User: The target is a bacterial nuclear transport factor 2 family protein.

Target sequence: MNDNEMSNLITSYIEAYNDFDVEGMLRLLHEKVVFRNISNGVVDTETKGIEEFRMLAEQSAKLFAQRRQTIKEMTIDGDRAEIEIDYVGTPAIDLPNGLKAGETIRLGGKSIFYVKNGKIIVLEDHS

Starting minibinder: DVDEIIEQFEELFERFPALSRFFKRRLERIEEIRERLEDGGSEEVEELLEEMVESFRKFLRSI

Modelled complex:
């Protein structure tokens, strides 16, 4: 993929995420996709394959009334893209440790995408 | 406070099982430590719970 095609793929994934469009996210993923959430060098969450990703994504989406990732920077190197994001979210339900439904949550983070055959095959969220 | 936070996670994981498979081990470790300690709420338990809460907050922006 050229850099424009990579950028369009990543932007489309983030737009689907922001729209609560889980099927739109899945259409951009390789069937063997691996997702990892990495906190302080430790893999906290991992899914292998599109069906595990779907289950986690569908349940995670239900936690929020609003969610939005905003891409601040994007660096593309071959089949690898790295983005820095700002996240704003509003829980739909009370969440542990005093996070109330309707409150605003703000986070920053980094996401790394690896692409194979025009599809995202590895997604790593680093925090 | 510790008991309340743990109960909140357990309720969440009952309702959203896909979330539980990755965080439940941390809760189980915390509960095991609490059962072994005479005071039931050591600095270790508080630190581990704080780390879990932080990891959960960071996870919220994912997927």
């Amino acid at each position: 993929m050229n850099d424009n095609e990579m950028s369009n793929l990543i932007t489309s994934y983030i737009e689907a995420y922001n729209d609560f469009d889980v099927e739109g996210m899945l259409r951009l993923l390789h069937e063997k996709v691996v997702f990892r959430n990495i906190s302080n060098g430790v893999v906290d969450t991992e899914t292998k394959g599109i069906e595990e990703f779907r289950m986690l994504a569908e349940q995670s989406a239900k936690l929020f009334a609003q969610r939005r990732q905003t891409i601040k920077e994007m660096t593309i190197d071959g089949d690898r893209a790295e983005i820095e994001i700002d996240y704003v979210g509003t829980p739909a339900i009370d969440l542990p440790n005093g996070l109330k439904a309707g409150e605003t949550i703000r986070l920053g983070g980094k996401s790394i995408f690896y692409v194979k055959n025009g599809k995202i095959i590895v997604l790593e969220d680093h925090s | 406070d510790v008991d309340e936070i743990i109960e909140q996670f357990e309720e969440l994981f009952e309702r959203f099982p896909a979330l539980s498979r990755f965080f439940k081990r941390r809760l189980e470790r915390i509960e095991e430590i609490r059962e072994r300690l005479e005071d039931g709420g050591s600095e270790e338990v508080e630190e581990l719970l704080e780390e879990m809460v932080e990891s959960f907050r960071k996870f919220l922006r994912s997927i």

All structures and binding outcomes here are computed, not measured.

In what direction, if any, would the binder mutations F9L/A18V/I63Q move binding?

Advisor: Sharply downward, by prediction, so the starting design remains the baseline. Originally, F9 rests on target P96, A18 on target M55, L56 and Q59, and I63 among target F35, F53, L56 and A57. The variant cannot be placed reliably, so its contacts are unknown. A polar glutamine may suit that last, hydrophobic patch poorly.

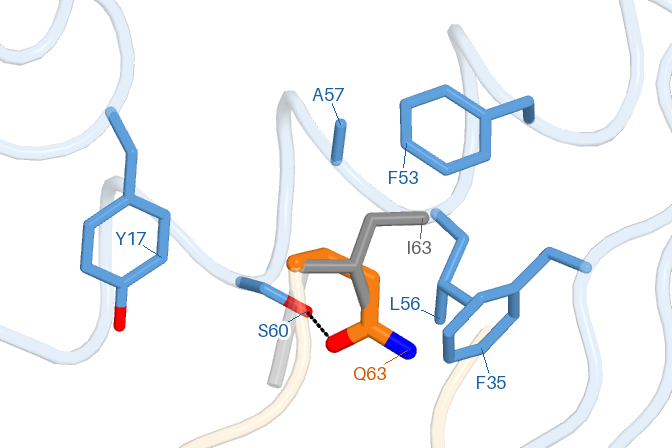
I63Q near target F35, F53 and L56, with the old side chain gray, the new one orange and target residues blue. Each close-up shows one of several predicted models, with close polar atoms joined by dashes; the text goes by what most predictions agree on, which may be fewer bonds.

User: Does Q8E/F16Y/S62G tighten or loosen the complex?

Advisor: It tightens the modelled complex and becomes the baseline. E8 keeps the contact with target P96 and the hydrogen bond to the target's N97 backbone. Y16 stays against target Q59, K62 and L63 but leaves I93. G62 gives up serine's hydrogen bonds to target N37 and D125, while binder L19 gains target Q59 and S60. The contacts do not readily explain the improvement.

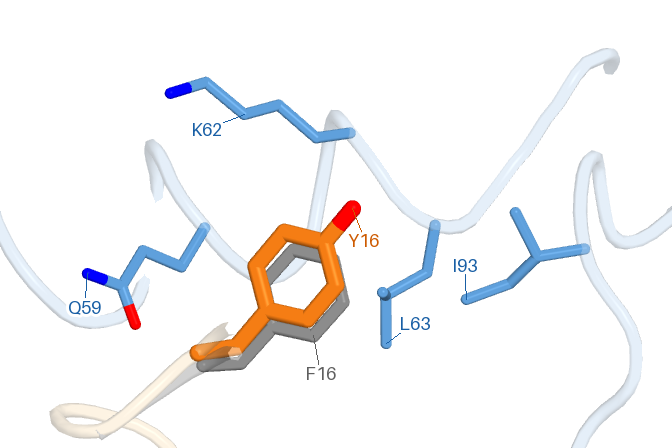
F16Y beside target Q59, K62, L63 and I93.

User: Is R21M/F59Y tolerated without loss of affinity?

Advisor: No, much of the predicted affinity is lost. M21 cannot form arginine's salt bridge with target E52. Y59 still touches target F35 and L56, but trades N37 and T45 for a hydrogen bond to target S60. The missing charge pair or the cost of burying a hydroxyl could be responsible. The baseline stands.

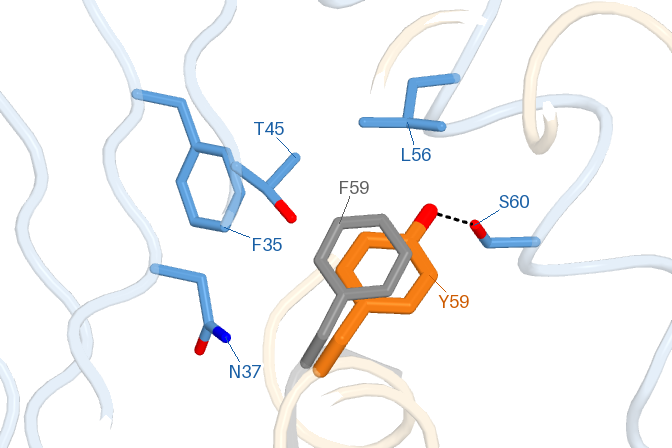
F59Y among target F35, N37, T45, L56 and S60.

User: Should E8K/A18K/F23H be considered a gain-of-binding variant?

Advisor: No, it is predicted to bind far worse and is dropped. K8 loses the hydrogen bond to target N97 and sits near target K100, where like charges probably repel. K18 still meets target M55 and Q59, but its backbone no longer bonds to Q59. Binder position 23 only grazes the target with either side chain.

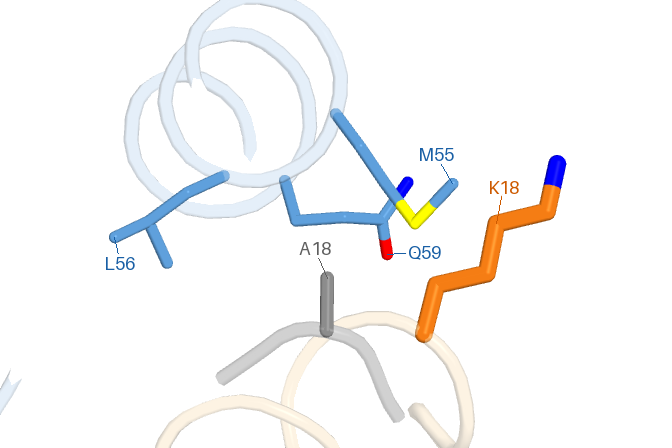
A18K next to target M55, L56 and Q59.

User: Should P17Q/R21N/L60R go into affinity maturation?

Advisor: No, it seems to undermine modelled binding severely. In the baseline, P17 skims target Q59, R21 pairs with target E52, and L60 lies against target L63 and F64. The variant has no dependable pose, so the cause is uncertain, but it removes a salt-bridge partner and puts a charge where leucine met a nonpolar surface.

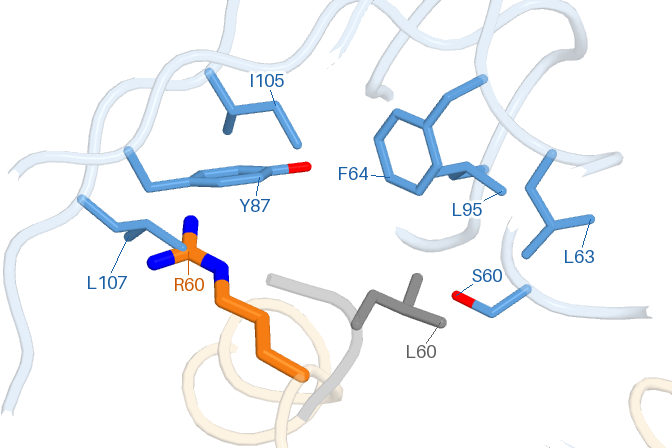
L60R, overlaid on the baseline pose, near target L63, F64 and Y87.

User: Which way would R21H/F22R move binding?

Advisor: Neither way; predicted binding stays about level, and the baseline is kept. H21 exchanges the salt bridge to target E52 for contact with T45 and a hydrogen bond to the target's E46 backbone. R22 leaves target T45 and E46 but bonds to the backbone of target V43 and D44. New bonds along this strand may offset the losses.

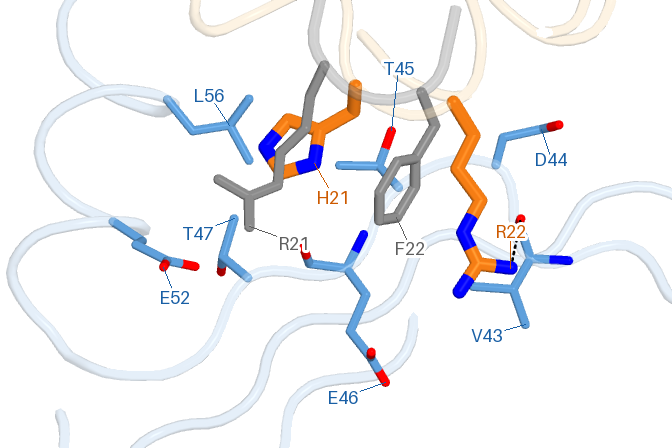
R21H and F22R with target V43, D44, T45, E46 and E52.

User: In the model, does Y16F/R61F/G62M tighten or loosen the complex?

Advisor: It loosens the predicted complex greatly and is set aside. R61, in the binder's third helix, hydrogen-bonds to target S111 and the backbone of target K110 and H126. F61 cannot make those bonds and lies instead against target F64, Y87, I105 and L107. F16 keeps tyrosine's contacts, and M62 leans on target D125. Losing arginine's polar network is a plausible cause, though this step does not isolate it.

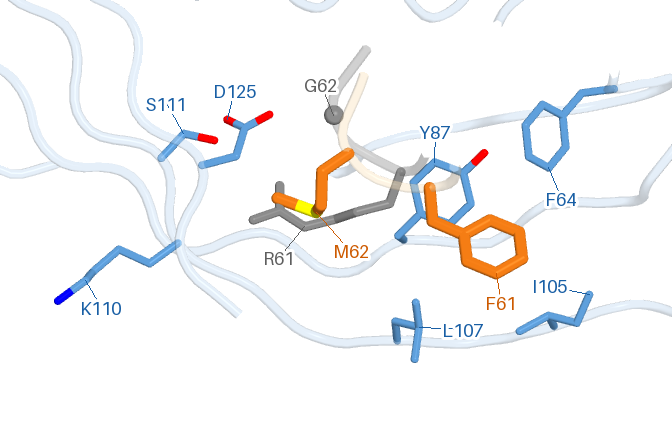
R61F and G62M amid target F64, Y87, S111 and D125.

User: Can the binder take I5V/V53A/I63V without losing affinity?

Advisor: Yes, and predicted affinity even improves, making this the baseline. Each side chain shrinks yet keeps its partners: V5 and A53 touch target N97, and V63 touches target F35, F53, L56 and S60. Elsewhere, binder L19 gains target L56, and binder R57 gains target I105. Smaller nonpolar residues may let the helices settle more comfortably.

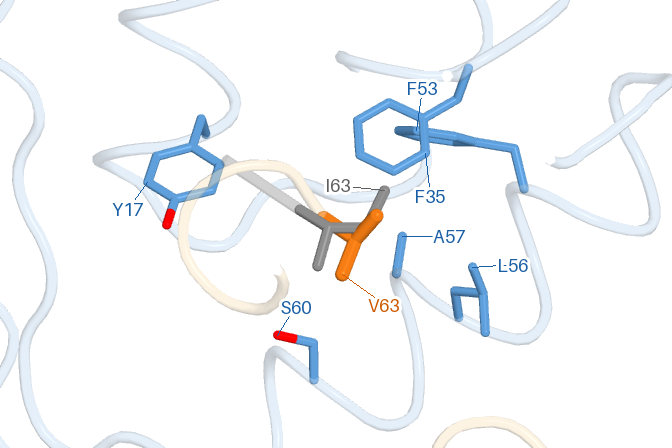
I63V beside target F35, F53, L56 and S60.

User: Does A18R/R61E count as a gain-of-binding variant?

Advisor: No, it loses predicted binding, and the baseline holds. R18 retains target M55 but loses both the contact and the backbone hydrogen bond with target Q59. E61 touches target F64 and Y87, forfeiting arginine's hydrogen bonds to target Q69 and S111 and its salt bridge with D125. A negative charge probably fits poorly near that aspartate.

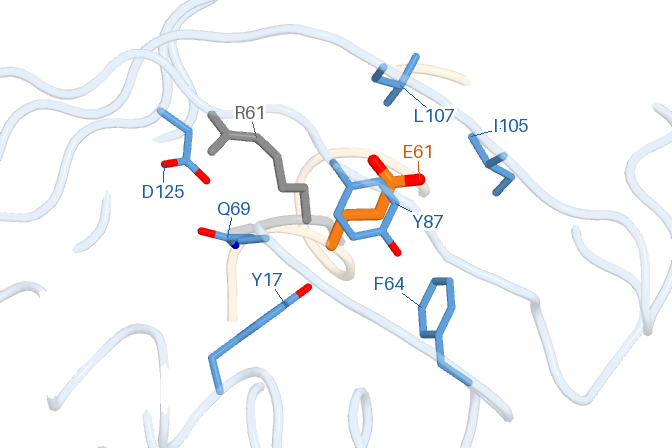
R61E with target F64, Q69, Y87 and D125.

User: Does L19F/R57I belong in affinity maturation?

Advisor: Yes, it is predicted to boost binding and becomes the baseline. F19, in the second helix, meets target L56, Q59, S60 and L63 as leucine did, but with a broader ring. I57 keeps target I105 and adds L99, placing a hydrophobic side chain against hydrophobic partners. Either mutation, or both, may improve packing.

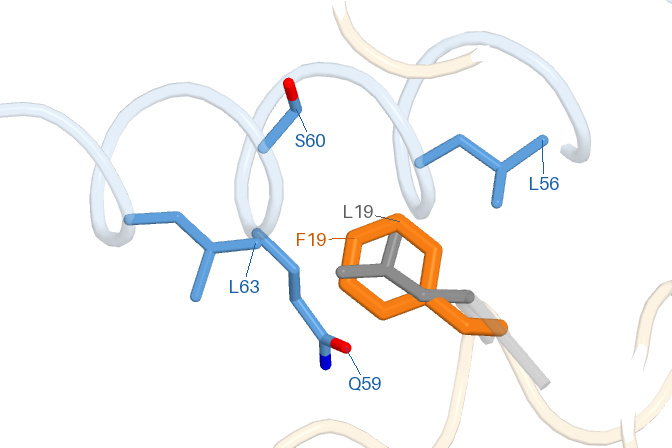
L19F against target L56, Q59, S60 and L63.

User: In what direction would Y16H/R21H/V63H shift binding?

Advisor: Downward in the prediction, so the baseline stays. H16 hydrogen-bonds to target Q59 but lets go of K62 and I93. H21 only brushes target E52, without the salt bridge. H63 keeps valine's neighbors, target F35, F53 and L56, though its polar ring is probably a poorer match for them.

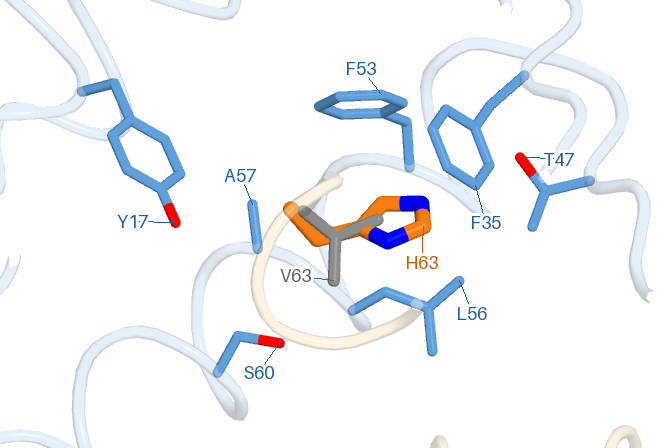
V63H near target F35, F53 and L56.

User: Is the complex tighter or looser with F22H/R26Y?

Advisor: Looser, as modelled, and neither mutation is kept. H22 stays on target T47 and L56 and hydrogen-bonds to E52, but loses target T45. Y26 replaces the salt bridge to target D44 with a hydrogen bond. The new bonds may not repay the lost packing and charge pairing.

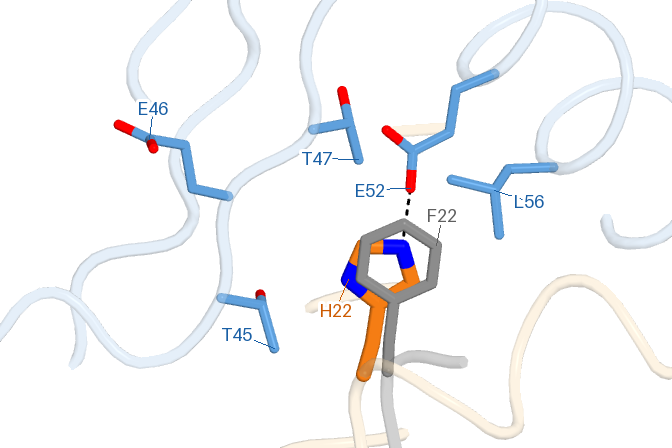
F22H among target T45, T47, E52 and L56.

User: Is L12K/A18L tolerated with affinity intact?

Advisor: No, computed affinity falls steeply, leaving the baseline in place. K12 keeps target P96 and adds a hydrogen bond to the target's D94 backbone. L18 leaves target M55 and Q59, losing its backbone bond, and rests on target T47 and L56. Binder Y16 also loses target L63 and I93, suggesting that the binder shifts, perhaps to accommodate the larger leucine.

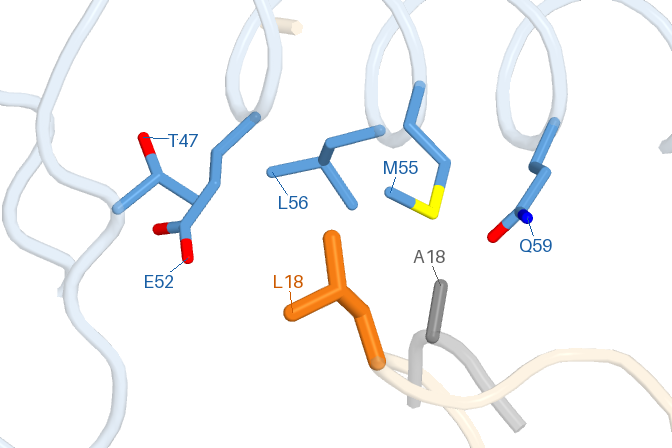
A18L, with the old binder overlaid on the new pose, near target T47, M55, L56 and Q59.

User: Would L12F/F23R/A53K qualify as gain-of-binding?

Advisor: No, a large loss is predicted, so it is not carried forward. F12 adds target L63 and L95 to its P96 contact, R23 gains a salt bridge with target D44 and a hydrogen bond to T45, and K53 stays on target N97. However, binder V5 and E8 lose target N97, and binder R21 loses its salt bridge. The bulkier residues may make their contacts at the expense of existing ones.

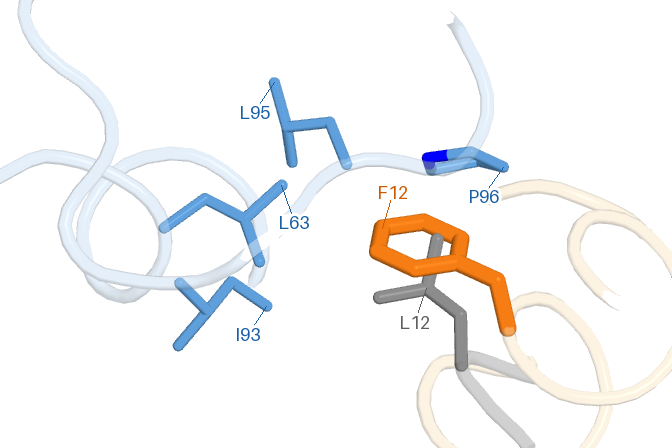
L12F beside target L63, L95 and P96.

User: Should R15K/E50K be included in affinity maturation?

Advisor: It is optional; predicted binding is about the same, and the baseline is unchanged. Binder position 15 has no consistent target contact before or after, and position 50 only skirts target N97. That peripheral location probably explains why even a charge reversal matters little.

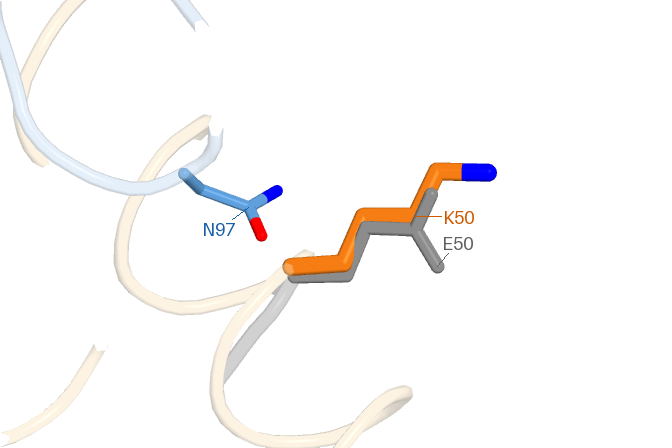
E50K near target N97.

User: Which way, if any, would P17H/I57L move binding?

Advisor: Downward, according to the model, so it is not adopted. H17 forms a backbone hydrogen bond to target Q59, which proline hardly reached. L57 keeps target L99 but loses I105. Isoleucine's branching may fit better there, or proline may help shape the start of the second helix.

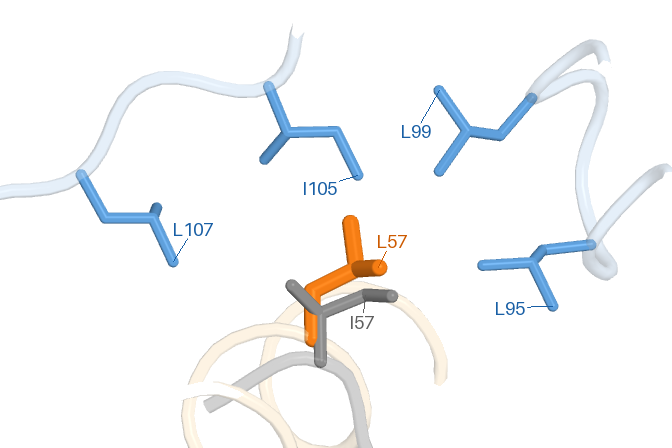
I57L with target L95, L99, I105 and L107.

User: Which design is best overall, and what does this target want from a binder?

Advisor: The best combines Q8E/F16Y/S62G, I5V/V53A/I63V and L19F/R57I, and is predicted to bind far better than the start.

Its sequence: DVDEVIEEFEELFERYPAFSRFFKRRLERIEEIRERLEDGGSEEVEELLEEMAESFIKFLRGV

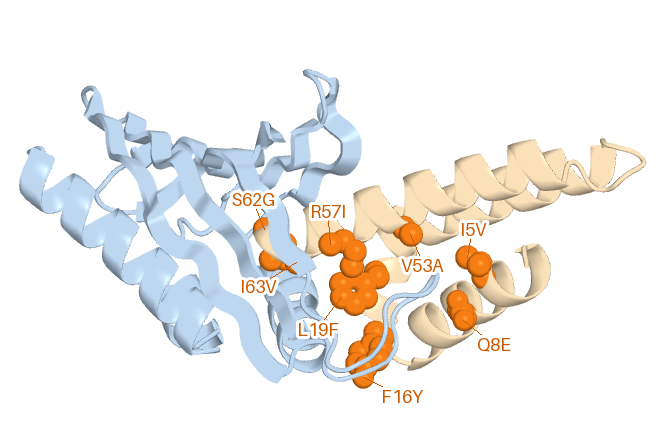
The whole final complex, with the target pale blue, the binder pale orange and side chains that differ from the start as orange spheres.

Every step changed several residues, so individual preferences are inferred. At the binder's C-terminal end, the predictions favor arginine at 61, bonding to target Q69, S111 and D125, with a small neighbor at 62. Around it they favor hydrophobic residues: I57 on target L99 and I105, F59 and V63 on target F35 and L56, and L60 on target L63 and F64.

Along the target helix bearing Q59, they favor aromatic residues at binder positions 16 and 19 and a small alanine at 18. Binder R21 and R26 complement target E52 and D44, with binder F22 packed nearby, although R21H/F22R does about as well. Binder V5, E8, F9, L12 and A53 cover the target's loop at P96 and N97.

The predictions argue against larger residues at binder position 18, replacing R61, polar groups at 59, 60 or 63, and added bulk or positive charge facing that loop. Extra contacts alone do not ensure better predicted binding, especially when they displace established ones.